A tyrosine on one of the target's helices is the landmark of our site, which also takes in a phenylalanine, several arginines and lysines, and a loop with two consecutive prolines. The target is the HTH-type transcriptional activator hxlR from Cardiobacterium, or possibly one domain of it, and our binder is a three-helix miniprotein of 68 residues. Nothing here is measured: every structure and outcome is a prediction.

Here is the target: MLHTPCQEEAQLLVDTGFGYTLSLIGGKYKMVILYWLQRQSPTRFNELQRRIGGISYKTLAATLKELERDGLISRTEYPQIPPKVEYALTARGRSLLPVLDAMCAWGRAHREATR

And here is the starting binder: MLTPEEREILLNGLVDYNILFESKGIDIFDVSPETIKKLIKELAEYSGITADIDYDEVYNEFIEMIKQ

Computed backbone of the complex, before any changes:
Amino acid sequence: MLHTPCQEEAQLLVDTGFGYTLSLIGGKYKMVILYWLQRQSPTRFNELQRRIGGISYKTLAATLKELERDGLISRTEYPQIPPKVEYALTARGRSLLPVLDAMCAWGRAHREATR
Amino acid sequence: MLTPEEREILLNGLVDYNILFESKGIDIFDVSPETIKKLIKELAEYSGITADIDYDEVYNEFIEMIKQ
């Protein structure tokens, strides 16, 4: 997809489709959250925190807000006592799964090749 | 004494309350400890937890968790 070489060569990488995707899901936890939600949706906050491991409350809360703001996940509050709050992928969030699957496939292939 | 499973039920419920408070613009650190302890009691009753509860201990664990 680099068949427009002068335009692509003259522009910063941040202005490419790769740069846009990186701006949206960059960082360790966003992609991990999206990948988990494909397997287990909907999920409550503490379940996410437990499955990711090593993520603080504040970091997970902030990351979920960013994903929701960007339209990749949805948050549902249930009117009950006590309340329940759940997170799930949106259609836009699901559209990223082939990208994440490609990352997984590459990692499996190259991790095994090193020993 | 609360089992690890019972403690987790209480902490999960408090997290969901915190998420709800935040959506209403309420900072949990401005909510009185007394109010939080009432929520712990409510969660325990809903969940059928009959063990004696050290409300200070559960409250402090919750606050430490969300500070991180």

That tyrosine is the target's Tyr57. The binder's first helix lies across it and the target's Phe45, Asn46 and Val85, while the binder's Glu8, Asp16 and Glu22 pair with the target's Arg50, Arg44 and Lys65. The second helix meets the proline loop, and the third returns to Tyr57. At each step a script changes the best binder so far, which we call the parent.

We begin with Pro4→Lys + Glu8→Ser + Glu45→Lys + Ile66→Pro. In simulations of the complex, this variant binds far less favorably than the parent. It finds no reliable placement, so we can only reason from the old contacts. Serine cannot replace Glu8's salt bridge to the target's Arg50, and proline may distort the third helix where Ile66 rests on the target's Tyr57. Positions 4 and 45 have no lasting contact in the parent.

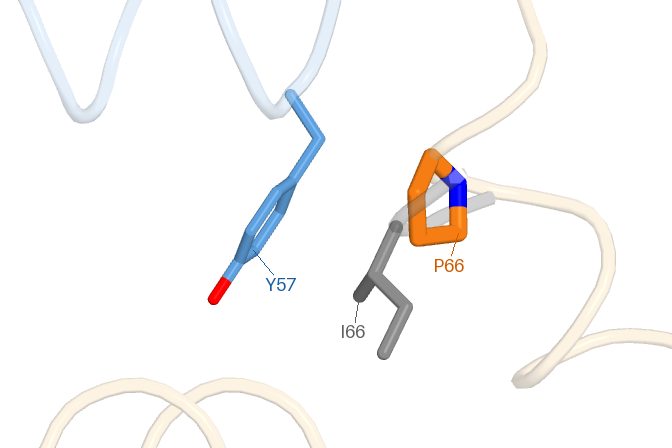
Ile66→Pro beside the target's Tyr57, with the old side chain in gray, the new one in orange and target residues in blue. In every panel, a dashed line is a polar contact in that particular model; the text counts only contacts that most of the models share.

With Asn12→Asp, the predicted bond with the target is stronger. Aspartate keeps the first helix's hydrogen bond to the target's Asn46 and adds a salt bridge to its Arg50, against which the binder's Glu8 now also packs. A similar shape with a negative charge seems to suit this basic patch. This becomes the parent.

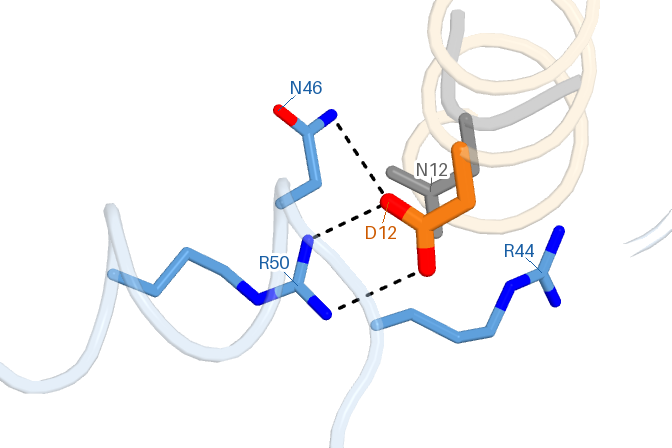
Asn12→Asp with the target's Arg44, Asn46 and Arg50.

The binder bearing Glu8→Lys + Val15→Ala + Glu42→Val + Lys67→Arg is predicted to engage the target far less tightly. Lys8 puts a positive charge beside the target's Arg50, replacing attraction with likely repulsion. Valine at 15 packs on the target's Phe45, Asn46 and Tyr57, whereas alanine only grazes the latter two. Val42 hardly reaches the target's Ile81, and the binder's tail loses its hydrogen bonds to the target's Lys58 and Ser56. We cannot divide the blame, and the parent stays.

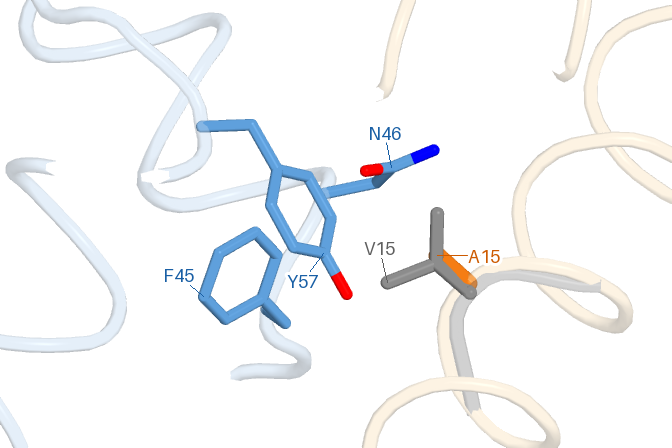
Val15→Ala with the target's Phe45, Asn46 and Tyr57.

As for Ile19→Leu + Leu20→Ile, the modelled binder ends up binding better. Leu19 still packs on the target's Phe45 and Val85, and its backbone gains a hydrogen bond to the target's Arg75. Position 20 keeps the target's Pro83 and trades Glu77 for Val85, while the binder's Glu22 gains a hydrogen bond to Tyr57. Moving the side-chain branches probably seats the first helix more snugly. Both changes are carried forward.

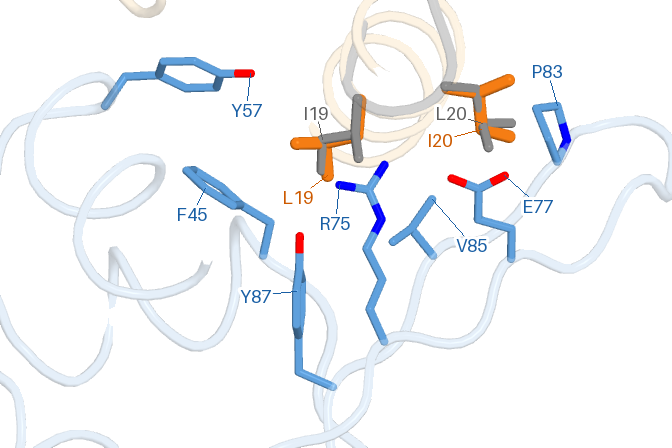
Ile19→Leu + Leu20→Ile with target residues including Phe45, Arg75, Pro83 and Val85.

For Glu45→Lys + Ile66→Val, the computed effect on binding is about nil. The binder's position 45, in the second helix, stays clear of the target with either charge, and valine packs on the target's Tyr57 as isoleucine does. The parent stays, and Glu45→Lys now looks an unlikely cause of our opening result.

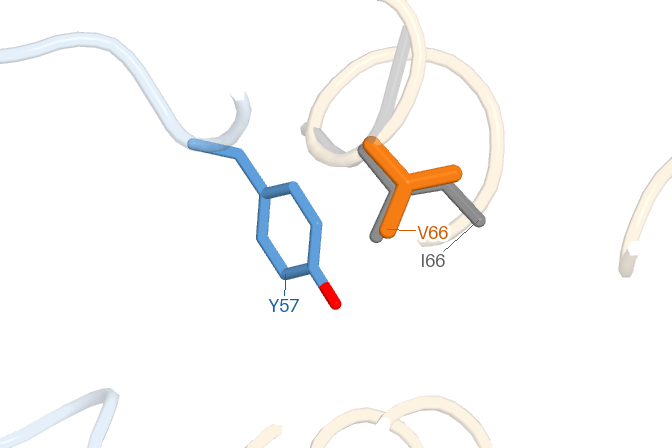
Ile66→Val beside the target's Tyr57.

With Val15→Tyr + Asp16→Met + Ile20→Gln + Ser23→Lys, affinity will probably fall a long way. No dependable complex emerges, so the reasons are inferences. Tyrosine may crowd the space against the target's Phe45 and Asn46. Methionine cannot reproduce Asp16's salt bridge to the target's Arg44 or its hydrogen bond to the Val85 backbone. Glutamine brings a polar group to a hydrophobic contact, and lysine replaces a serine bonded to the target's Glu77. We keep the parent.

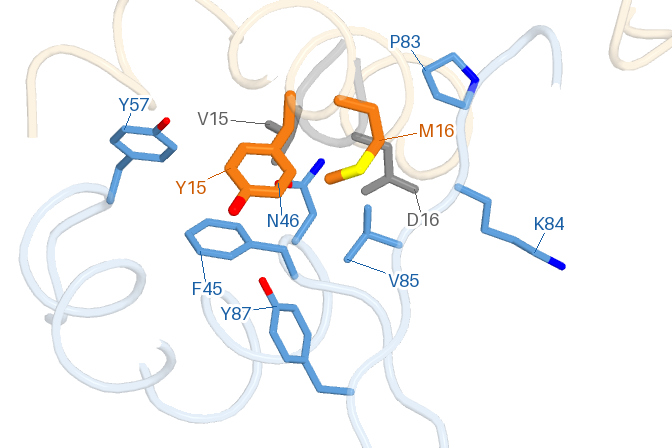
Asp16→Met + Val15→Tyr with target residues including Phe45, Asn46, Lys84 and Val85.

In simulations, Ile66→Val alone binds about as favorably as the parent. Packing on the target's Tyr57 survives, so the extra carbon of isoleucine appears dispensable. The binder's Asp12 loses a backbone hydrogen bond to the target's Arg44 at no evident cost. Isoleucine stays.

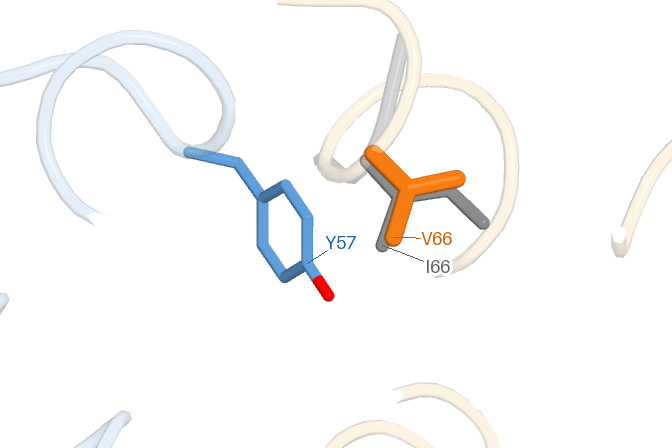
Ile66→Val with the target's Tyr57.

In the Val15→Thr + Phe21→Leu + Asp52→Pro + Ile63→Met variant, the predicted bond is stronger. Threonine, shaped much like valine, keeps the packing on the target's Phe45 and Asn46 and adds a hydrogen bond to Asn46, as does the backbone of the binder's Leu11. That is a tempting explanation, but the other three changes, which make no lasting target contact, could act through the binder's fold. All four enter the parent.

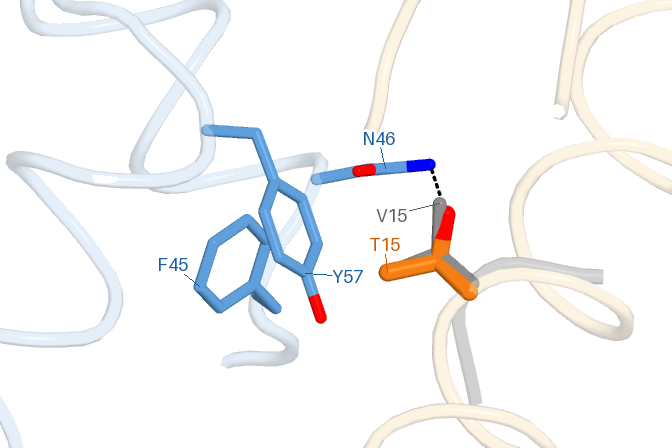
Val15→Thr with the target's Phe45, Asn46 and Tyr57.

The binder bearing Leu39→His is expected to hold the target less tightly. Both side chains pack from the second helix onto the target's Pro83, so the contacts do not explain the loss. Perhaps a polar ring suits this nonpolar spot less well. We keep leucine.

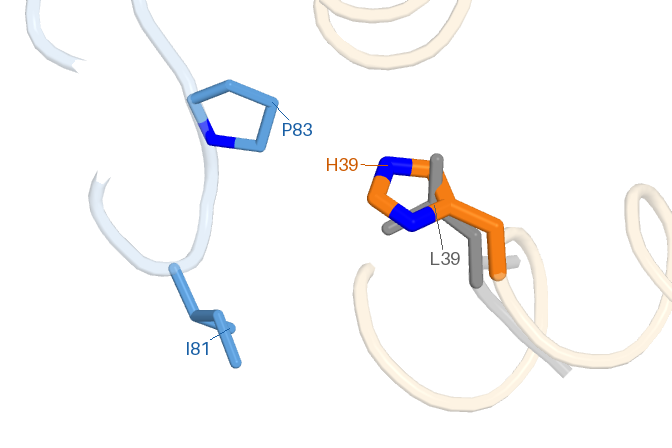
Leu39→His with the target's Ile81 and Pro83.

As for Leu11→Asp + Ser23→Tyr + Leu43→Phe + Met65→Ile, the binder ends up with better predicted binding. Ser23 only hydrogen-bonds to the target's Glu77, whereas tyrosine packs on its Lys65, Glu68 and Arg75 and hydrogen-bonds to Glu68. Leu43 touches the target's Pro82, whereas phenylalanine spreads over Ile81, Pro82 and Pro83. Asp11 keeps the backbone bond to the target's Asn46, and Ile65 only brushes Tyr57. The rings' wider coverage plausibly outweighs the loss of Asp12's salt bridge to the target's Arg50, though neither is tested alone. This is our new parent.

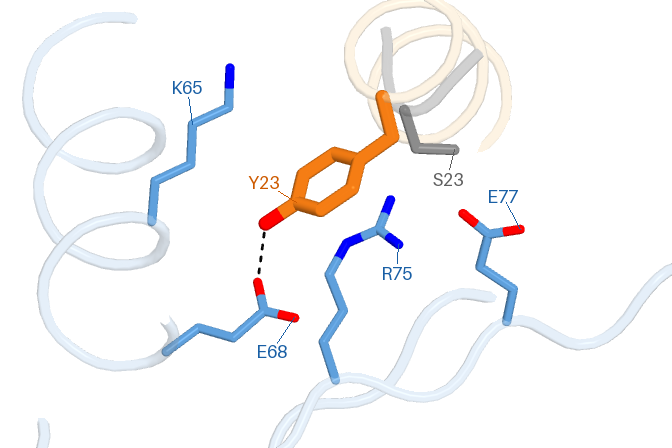
Ser23→Tyr with the target's Lys65, Glu68, Arg75 and Glu77.

Gln68→Gly has essentially no computed effect on binding. The binder's terminal residue gives up its backbone hydrogen bond to the target's Ser56 and scarcely touches it, suggesting that this bond contributes little. The parent stands.

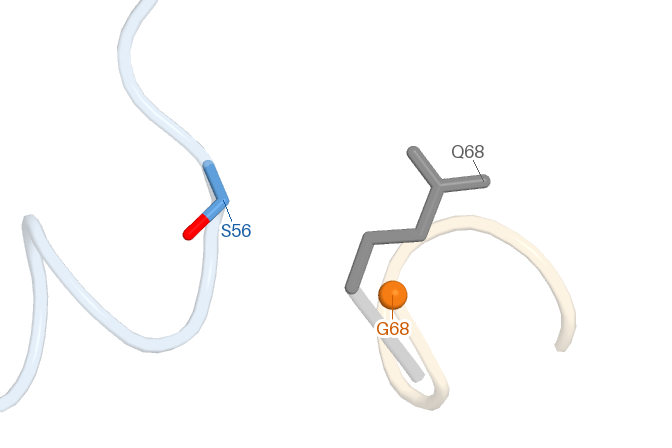
Gln68→Gly beside the target's Ser56.

With Leu19→Phe + Glu22→Leu + Tyr23→Asp + Ile66→Trp, we expect affinity to drop sharply. Phe19 keeps the target's Phe45 but trades Val85 for Ala61. Leu22 loses the hydrogen bond to the target's Tyr57, and so does the binder's unchanged Asn18. Asp23 forms a salt bridge with the target's Arg75, but sits near the like-charged Glu77 and gives up most of tyrosine's packing. Trp66 reaches the target's Phe45 as well as Tyr57, so the added bulk may be displacing the first helix. None is kept.

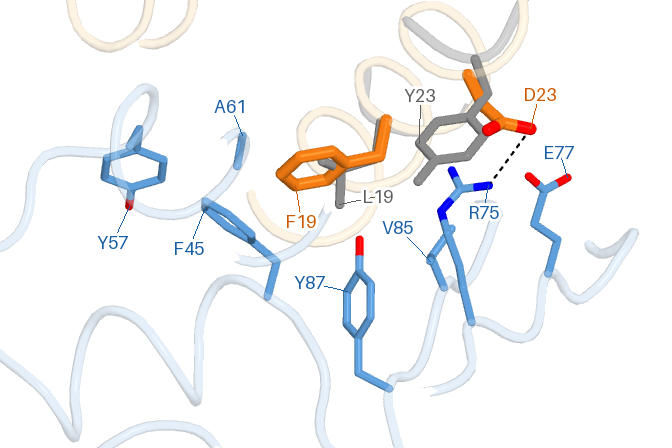
Leu19→Phe + Tyr23→Asp with target residues including Phe45, Ala61, Arg75, Glu77 and Val85.

In simulations, Glu8→Gln + Glu22→Asp binds about as favorably as the parent. Gln8 replaces the salt bridge to the target's Arg50 with a hydrogen bond, while Asp22 leaves the target's Tyr57 for a salt bridge with its Lys65. Each keeps a polar partner, so both may be harmless, or their effects may cancel. The parent stays.

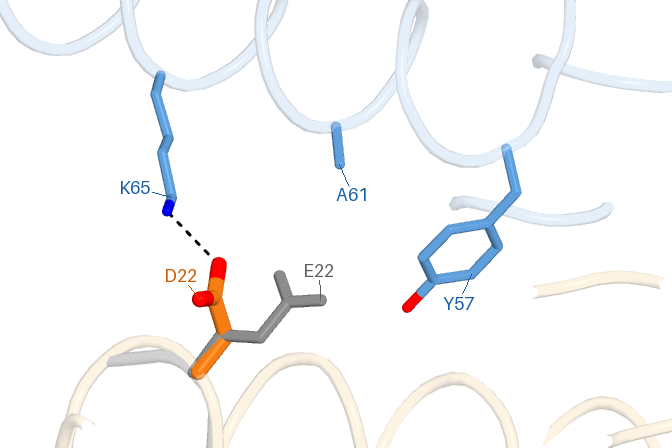
Glu22→Asp with the target's Tyr57, Ala61 and Lys65.

In the Ile65→Phe variant, the predicted bond is about as strong as in the parent. Where isoleucine brushes the target's Tyr57 from the third helix, phenylalanine packs on Tyr57, Phe45 and Gln49. More contact brings no clear gain, for reasons the contacts do not reveal, and we keep isoleucine.

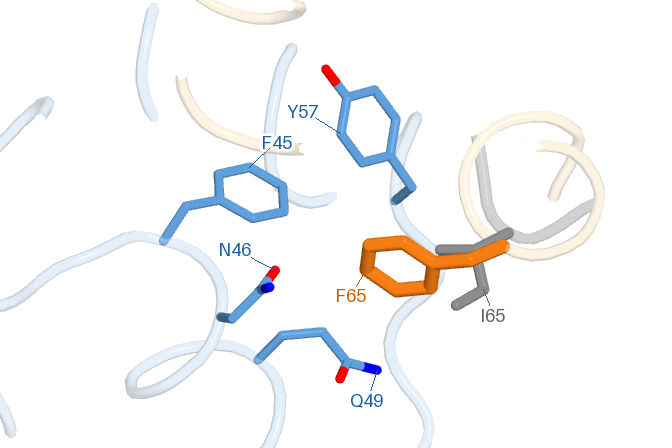
Ile65→Phe with the target's Phe45, Asn46, Gln49 and Tyr57.

The binder bearing Asp12→Glu + Leu19→Ile + Glu22→Pro + Tyr23→Arg is predicted to engage the target less tightly. Glu12 gains a salt bridge to the target's Arg44 but loses the hydrogen bond to its Asn46, while Ile19 keeps leucine's contacts. Pro22 lets go of the target's Tyr57 and may bend the helix. Arg23 merely skims the target's Glu77, with none of tyrosine's packing. Those two look the likeliest costs, and the parent is unchanged.

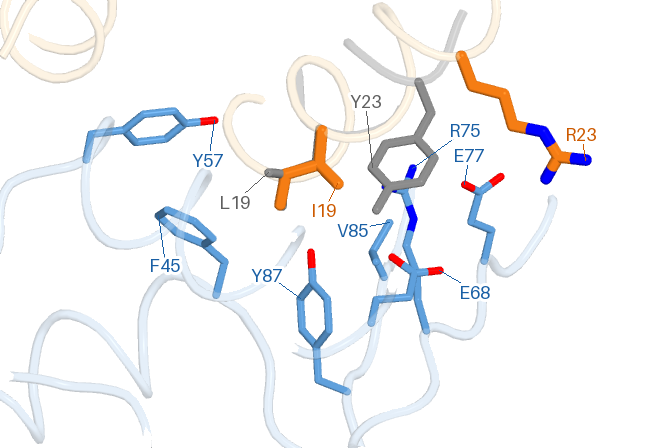
Leu19→Ile + Tyr23→Arg with target residues including Phe45, Glu68, Arg75, Glu77 and Val85.

As for Asp16→Leu + Tyr46→Gln, the modelled binder ends up binding far worse, with no trustworthy placement. Leucine cannot supply Asp16's bonds to the target's Arg44 and Val85 backbone, and glutamine removes a second-helix ring that rests on the target's Ile81. Both variants lacking Asp16 lose their placement, which suggests an anchor, though both carry other changes. We keep the parent.

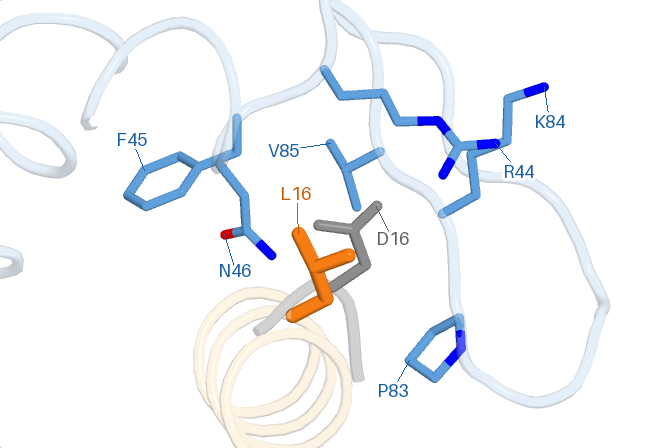
Asp16→Leu with target residues including Arg44, Lys84 and Val85.

For Lys67→Arg, the computed effect on binding is negligible. The hydrogen bond to the target's Lys58 comes from the binder's backbone and persists, so the side chain probably matters little. Lysine stays.

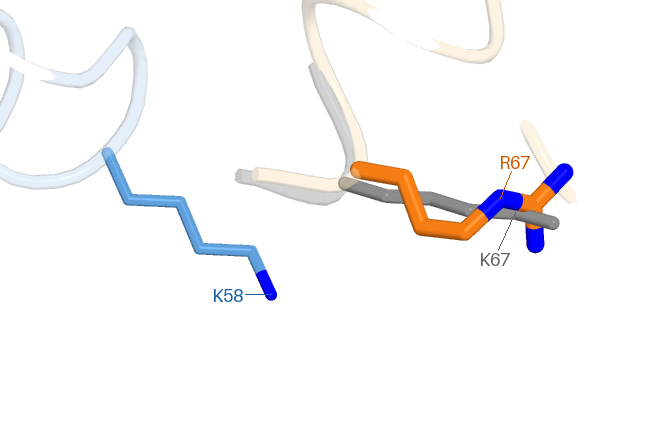
Lys67→Arg beside the target's Lys58.

The best design overall is therefore the one completed by Leu11→Asp + Ser23→Tyr + Leu43→Phe + Met65→Ile. It is predicted to bind far better than the starting binder, with a confidently modelled interface.

Its sequence is: MLTPEEREILDDGLTDYNLILEYKGIDIFDVSPETIKKLIKEFAEYSGITAPIDYDEVYNEFMEIIKQ

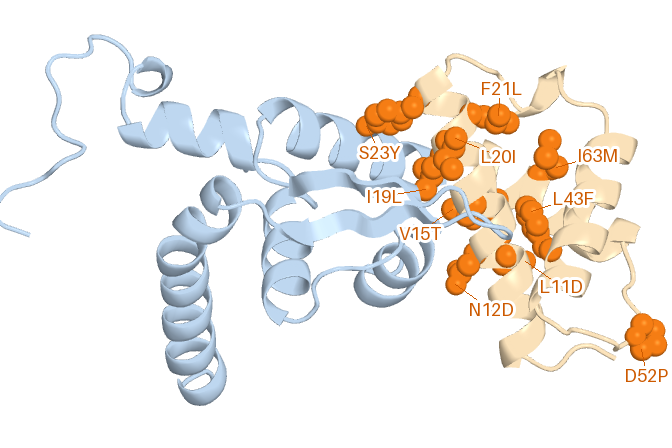
The whole final complex, with the target in pale blue, the binder in pale orange and side chains that differ from the start as orange spheres.

So what does this target want? The predictions favor a first helix that offers acidic or polar side chains to its basic patch: Asp16 for the target's Arg44 and Val85 backbone, Asp12 for its Asn46, and glutamate or perhaps glutamine at 8 for its Arg50. Around the target's Phe45 and Val85 they favor modest branched side chains, Thr15, Leu19 and Ile20, with the binder's Asn18 and Glu22 hydrogen-bonding to Tyr57. Aromatic rings appear to suit the flanks, with Tyr23 against the target's Lys65, Glu68 and Arg75, and Phe43 and Tyr46 joining Leu39 on the proline loop. The third helix is more forgiving, accepting isoleucine or valine at 66 and some variety on either side.

The predictions disfavor histidine at the binder's position 39. Less certainly, because these changes come in groups, they argue against a positive charge at 8, alanine or tyrosine at 15, a nonpolar residue at 16, large rings at 19 and 66, a charged replacement for Tyr23, and proline at 22 or 66.